Student: The target is an acylphosphatase from Pseudovibrio, possibly just one domain of it, and the binder is a nanobody.

Target sequence: MKTSHFSISGLVQGVGYRAWLHRKAELLGVSGWCKNREDGSVEVVVTGEQEKVDALLMAVQKGPSGASVKSVSLLEKVPDEVGPFRVEY

Starting nanobody: EVQLVESGGGVVQPGGSLRLSCAASGFTFSDYIMSWVRQAPGKGPEWVSSISGSGKYTYYADSVKGRFTISRDNSKNTLYLQMNSLRPEDTALYYCAREWLGANIYSSKSSQGTLVTVSS

Co-folded model of the target and the binder:
Amino acid sequence: MKTSHFSISGLVQGVGYRAWLHRKAELLGVSGWCKNREDGSVEVVVTGEQEKVDALLMAVQKGPSGASVKSVSLLEKVPDEVGPFRVEY
Amino acid sequence: EVQLVESGGGVVQPGGSLRLSCAASGFTFSDYIMSWVRQAPGKGPEWVSSISGSGKYTYYADSVKGRFTISRDNSKNTLYLQMNSLRPEDTALYYCAREWLGANIYSSKSSQGTLVTVSS
Repeated sequence: MKTSHFSISGLVQGVGYRAWLHRKAELLGVSGWCKNREDGSVEVVVTGEQEKVDALLMAVQKGPSGASVKSVSLLEKVPDEVGPFRVEY
Repeated sequence: EVQLVESGGGVVQPGGSLRLSCAASGFTFSDYIMSWVRQAPGKGPEWVSSISGSGKYTYYADSVKGRFTISRDNSKNTLYLQMNSLRPEDTALYYCAREWLGANIYSSKSSQGTLVTVSS
């Protein structure tokens, strides 16, 4: 099991990013959450099998149609998440 | 202490090939996505390719797809980039990074990179 905590910067709010991410996380079978931050970034925590977490980390660099990802930044370690991946507000 | 040491750069003619290596130490190599990033003179960093911790998943920038192949050997703690069909626009300082792509690539403090020059 691997847990990753990161933020996604760029044109990533108001473009369906969190909904797209939620669907990717469901397809990969990973737990966690994402939310919009006041600085315009999307914050994410993901927990799952290493291969699935790695696949998600690679996918978020492109994002959905309409998004423009400038960077993905690693944040501090956090506890493992359980349950379905969710969008937080 | 995380260390990443790149090698294998050099001068090559257009259409040529090079293989870059990145020796890693100071962390559990197989736990991390590894990436190649390049920086051409006077330009910002450009993500080139990433590979999952196990090596199962790879991802490439559109500008290098079909020409470059990322790989890793977790038993040797080494990351590789096979570069084929090189073009003058591939000229850059190449360095490896632990974790992801984009402008916030995690950089080791002492990474020097390896210079690739594609010139006739």

Where is the site?

Tutor: It covers a helix and the neighbouring strand. All structures and binding effects here are computed, not measured. Numbering runs sequentially along each chain, without an antibody scheme. Initially, the binder's Ile33 rests against the target helix at Asp54, Leu57 and Met58. Its second binding loop, CDR2, lies by target Glu51, while its third, CDR3, reaches the strand around Ser71.

Student: Is predicted binding preserved in the K56G+G102R+I105F variant?

Tutor: Preserved and improved. In CDR2, Lys56 only grazes target Glu51, whereas Gly56 hydrogen-bonds to it through the backbone. In CDR3, Arg102 replaces a glycine's faint contacts with hydrogen bonds to target Gln61. Neither residue at 105 makes steady contact. The pose shifts, adding bonds from binder residues 52 to 54 to Glu51 and losing those to target Lys2 and Ser73. No single mutation can take the credit, and all three carry forward.

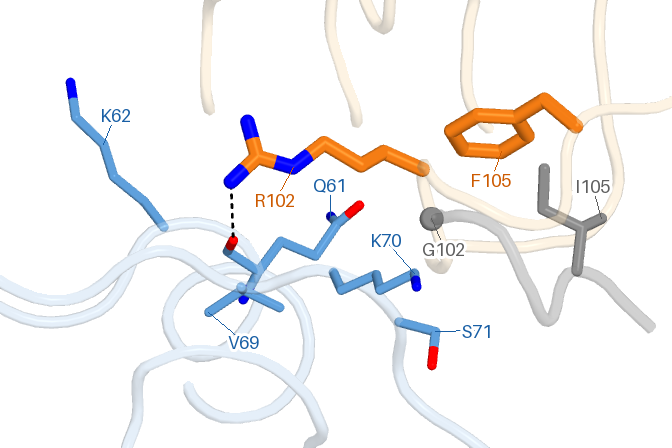
G102R and I105F near target Gln61, Lys70 and Ser71, with old side chains gray, new ones orange and target residues blue. Only one of the repeated predictions is pictured each time, with dashes for its possible hydrogen bonds; the text counts only contacts that most of the models share.

Student: Would S54G hurt the binder's grip?

Tutor: No, it is predicted to improve it, so it stays. Binder position 54 gives up its side-chain contacts with target Glu51 but keeps the backbone hydrogen bond, and binder Leu101 gains packing against target Leu74. Glycine may let the loop settle more comfortably.

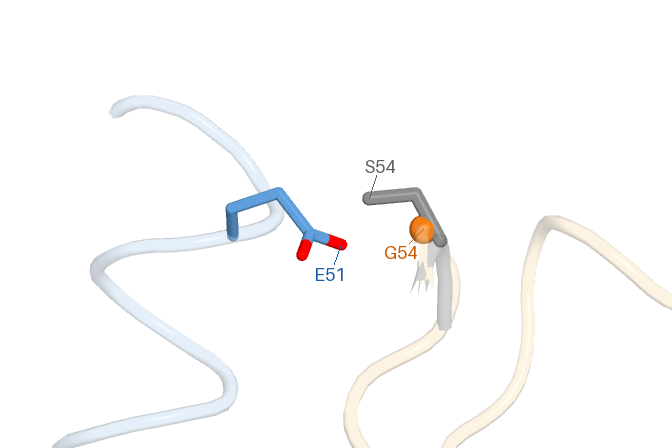
S54G beside target Glu51.

Student: I need a binder at least as good as the best design so far. Does I51V+Y57L+R102K clear that bar?

Tutor: No, its predicted binding falls short. Binder Tyr57 lies against target Leu28, Glu51 and Ala55 and hydrogen-bonds to Lys52, while leucine keeps only Ala55. Val51 loses a marginal contact with target Met58, and Lys102 still reaches Gln61. Losing the tyrosine's ring and hydroxyl is a plausible cause, though this variant doesn't isolate it.

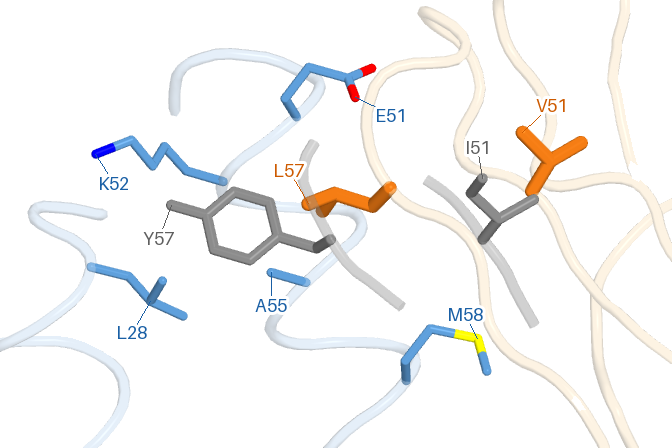
Y57L and I51V with target Leu28, Glu51, Lys52, Ala55 and Met58.

Student: Is binding lost with A103G?

Tutor: No, the prediction is a gain, and this becomes the best design so far. Ala103 in CDR3 sits against target Ser71, while glycine merely brushes Lys70 and Ser71. However, binder Leu101 now also meets target Leu57. A more flexible loop may help that leucine reach a hydrophobic partner.

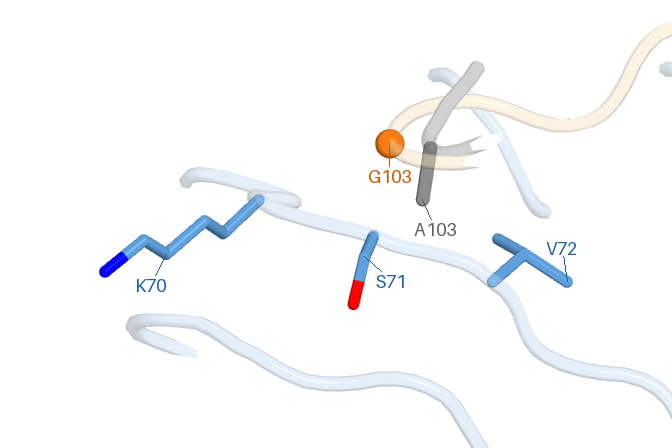
A103G alongside target Lys70, Ser71 and Val72.

Student: Does the S52R variant preserve binding?

Tutor: No, predicted binding is sharply reduced. Binder Ser52 hydrogen-bonds to target Glu51 and nestles against Asp54. With arginine, no reliable bound arrangement emerges, perhaps because so long a side chain cannot fit there, however suitable its charge seems.

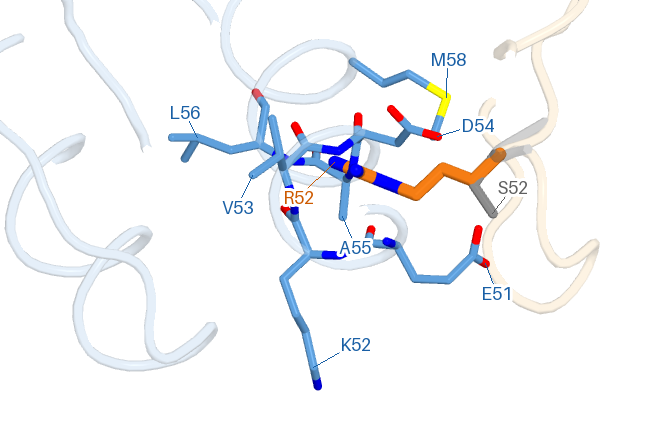
S52R laid onto the earlier design's pose, near target Glu51, Asp54, Ala55 and Met58.

Student: Would G56S weaken the hold on the target?

Tutor: No, modelled binding holds steady. Serine keeps the backbone hydrogen bond to target Glu51 and adds a side-chain bond and packing. Those additions bring no clear benefit, possibly because bonding to the target means giving up bonds to water. The binder keeps Gly56.

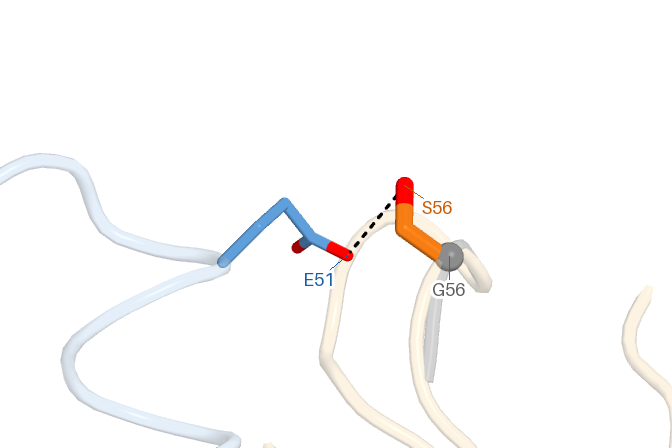
G56S next to target Glu51.

Student: Does G56H measure up to the best design so far?

Tutor: Yes, it is predicted to roughly match it, without replacing it. Histidine also retains the backbone bond to target Glu51 while adding packing and a hydrogen bond. This binder position appears to have room for quite different side chains.

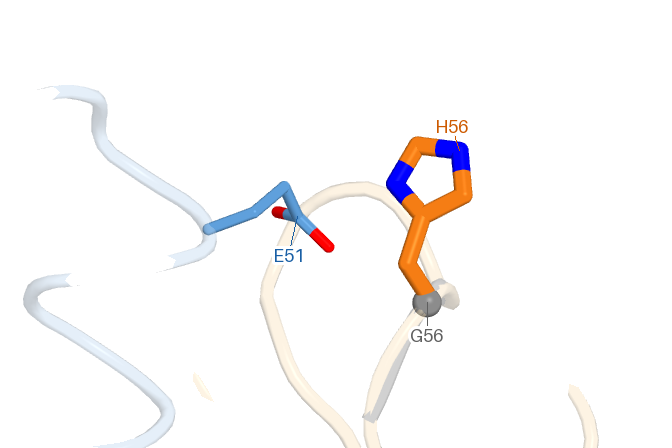
G56H next to target Glu51.

Student: Do we lose binding with S52N?

Tutor: Yes, computed binding declines steeply. In place of the serine's contacts with target Glu51 and Asp54, there is no dependable pose. Asparagine is neutral and only modestly larger, so together with the arginine result this suggests a tight space.

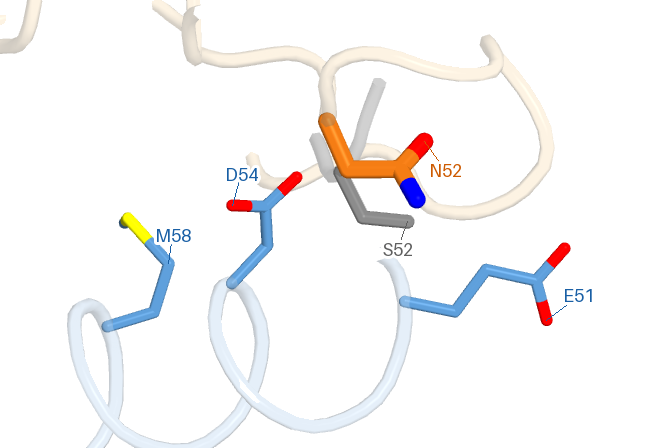
S52N with target Glu51, Asp54 and Met58.

Student: Is binding maintained in the I33H variant?

Tutor: No, it is predicted to be far weaker. Ile33, in the binder's first loop, fits against target Asp54, Leu57 and Met58, whereas the histidine variant cannot be placed with confidence. A flat, polar ring probably suits this largely greasy patch less well than a branched hydrocarbon does.

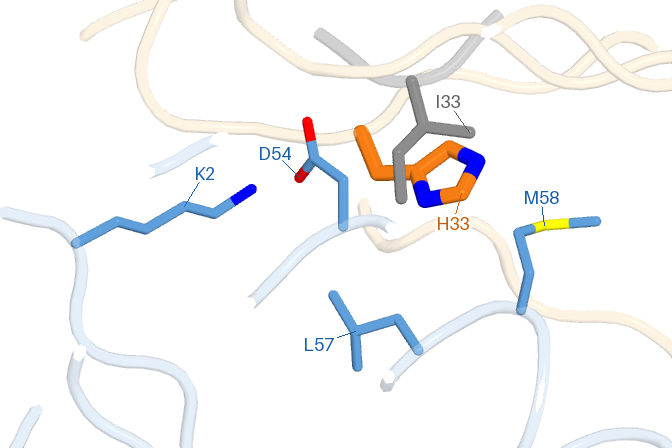
I33H among target Lys2, Asp54, Leu57 and Met58.

Student: Would S52R+Y59L+G103T hurt the grip?

Tutor: Yes, it is expected to weaken it greatly. Beforehand, binder Ser52 engages target Glu51 and Asp54, Tyr59 covers Met58 and Ala59, and Gly103 skims the strand. Afterwards, there is no trustworthy pose. S52R does that alone, so we learn little about the other two mutations.

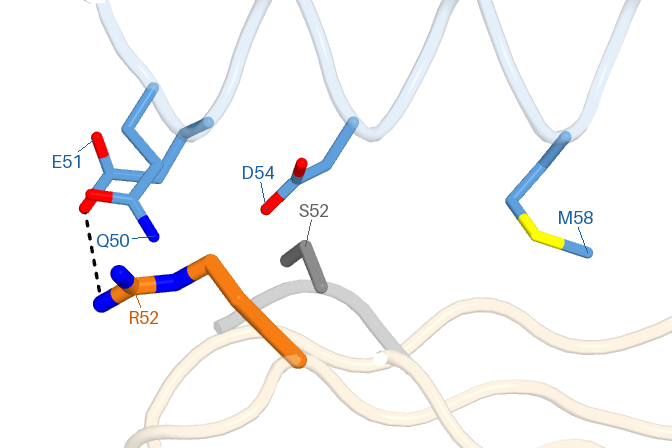
S52R near target Gln50, Glu51, Asp54 and Met58.

Student: Is G54S+G56S+N104K at least as good as the best design so far?

Tutor: No, it falls short in the predictions. Both serines add contacts with target Glu51, but binder Asn104's hydrogen bond to the backbone of target Val72 disappears, and lysine finds no steady partner. Since G56S alone is neutral, suspicion falls on reversing the helpful S54G, on losing that bond, or on both.

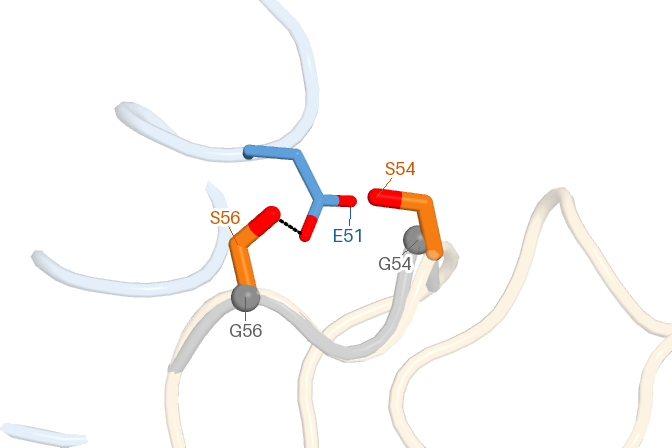
G54S and G56S around target Glu51.

Student: Is binding lost with G54R+Y57H+N104Q?

Tutor: Yes, predicted binding declines. Arg54 keeps the backbone bond to target Glu51. His57 still touches Glu51 and Ala55 but lacks the tyrosine's contacts with Leu28 and Lys52. Gln104 bonds to target Ser73 instead of the Val72 backbone. Any of the three mutations could contribute.

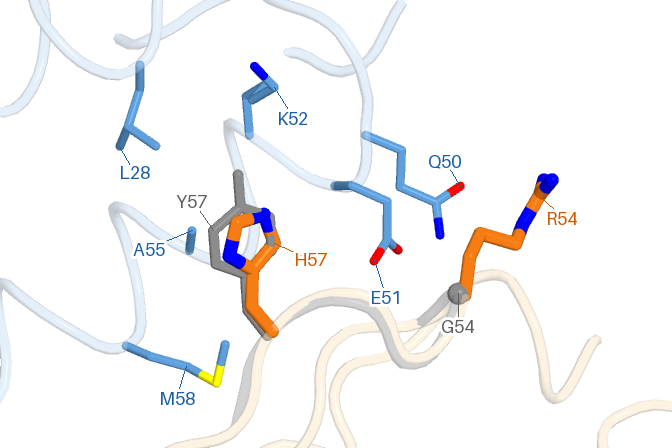
Y57H and G54R with target Leu28, Glu51, Lys52 and Ala55.

Student: Does binding survive I51W?

Tutor: No, it drops heavily in the model, leaving no convincing pose. Binder Ile51 hardly reaches target Met58, so lost contacts don't explain this. The position usually faces into a nanobody's core, where bulky tryptophan might distort the base of CDR2.

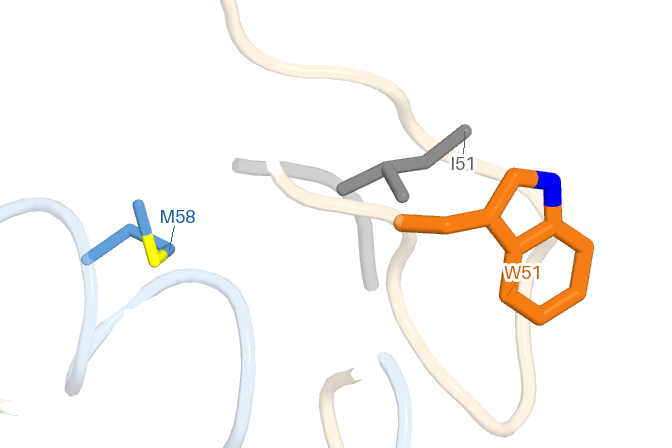
I51W near target Met58.

Student: Would Y59V loosen the binder's hold?

Tutor: No, binding is expected to stay about level. Valine keeps the tyrosine's contact with target Met58 but not with Ala59, and the salt bridge from binder Asp62 to target Lys62 goes too. Both lost contacts seem dispensable, but with no gain, Tyr59 stays.

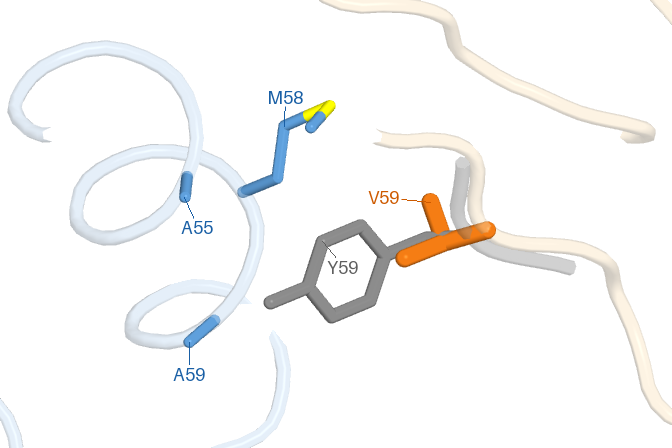
Y59V facing target Ala55, Met58 and Ala59.

Student: Does G54H+Y59F+W100Y clear the bar set by the best design so far?

Tutor: Yes, it about matches it in predicted binding, though it isn't carried forward. His54 and Tyr100 preserve the backbone bonds to target Glu51 and Gln61, respectively, and such bonds need not depend on a particular side chain. Phe59 keeps target Met58 and trades Ala59 for Ala55. The salt bridge to Lys62 is again lost.

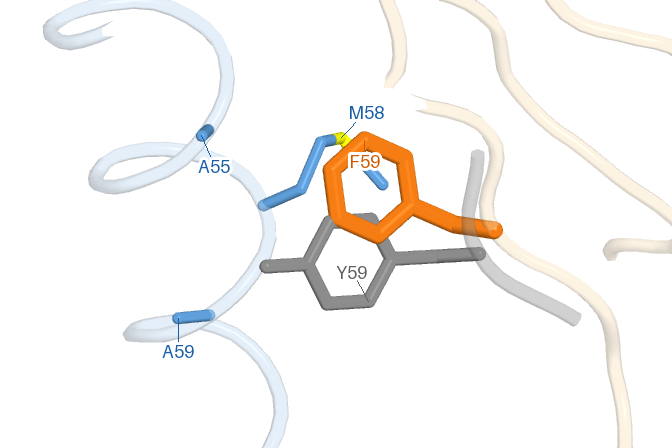
Y59F facing target Ala55, Met58 and Ala59.

Student: Does S30N cost any binding?

Tutor: No, predicted binding is essentially preserved. Serine and asparagine both bond to target Gln50 through the binder's backbone, which probably explains the indifference. Ser30 remains.

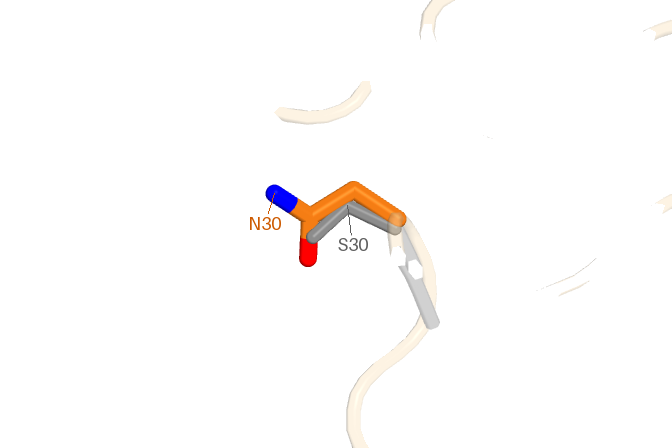
S30N, with no target residue close enough to be drawn.

Student: Is binding preserved in the Y57D variant?

Tutor: No, the prediction is a large reduction. The tyrosine's packing against target Leu28, Glu51, Lys52 and Ala55 vanishes, as does its hydrogen bond to Lys52. Aspartate instead puts a negative charge near Glu51, so repulsion likely compounds the loss. Binder Asp62 also loses its salt bridge.

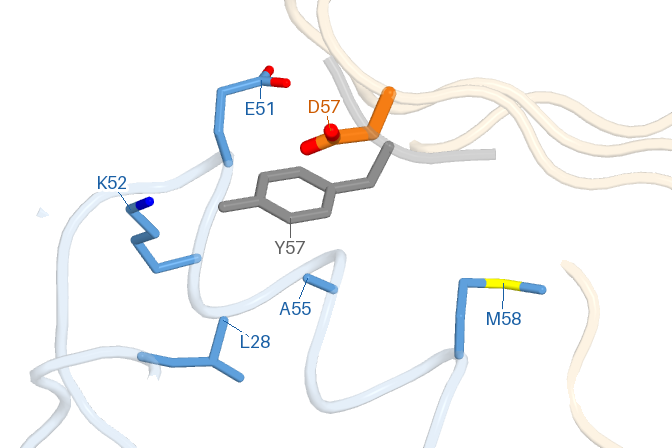
Y57D with target Leu28, Glu51, Lys52, Ala55 and Met58.

Student: Which design comes out best overall?

Tutor: The one carrying S54G+K56G+G102R+A103G+I105F. It is predicted to bind far better than the start, with moderate confidence in the modelled interface.

Final sequence: EVQLVESGGGVVQPGGSLRLSCAASGFTFSDYIMSWVRQAPGKGPEWVSSISGGGGYTYYADSVKGRFTISRDNSKNTLYLQMNSLRPEDTALYYCAREWLRGNFYSSKSSQGTLVTVSS

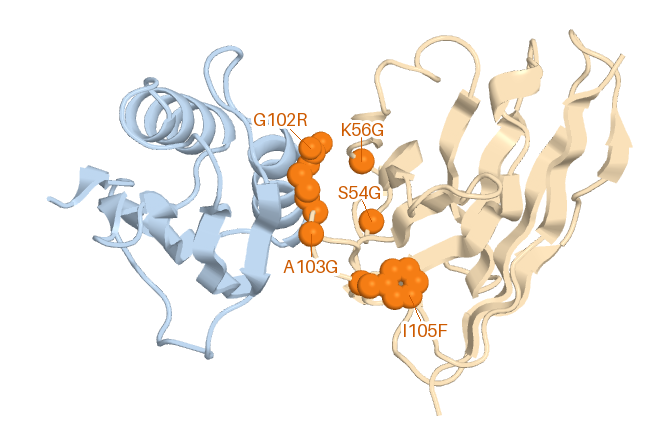
The whole final complex, with the target pale blue, the binder pale orange and side chains that differ from the start as orange spheres.

Student: So what does this target want from a binder?

Tutor: The predictions favor a CDR2 that wraps target Glu51 in backbone hydrogen bonds from binder residues 53 to 56, with a small serine at 52 adding its hydroxyl. Glycine beats serine at 54, although histidine is tolerated there in one combination. Position 56 accepts glycine, serine or histidine.

Along the helix, they favor hydrophobic Ile33 against target Leu57 and Met58, and Tyr57, whose ring packs broadly while it hydrogen-bonds to target Lys52. Binder position 59 is more forgiving, with valine enough to maintain contact with Met58.

In CDR3, the favored design has flexible Gly103, with Leu101 against target Leu57, Val72 and Leu74. Binder Arg102 bonds to the target backbone at Gln61, Val69 and Val72, and Asn104 at Val72, though neither residue's contribution is isolated.

The predictions argue against larger side chains at binder positions 51 and 52, a polar ring at 33 and a negative charge at 57. They also give little reason to chase extra side-chain contacts with target Glu51 from positions 54 and 56, where the backbone already holds it.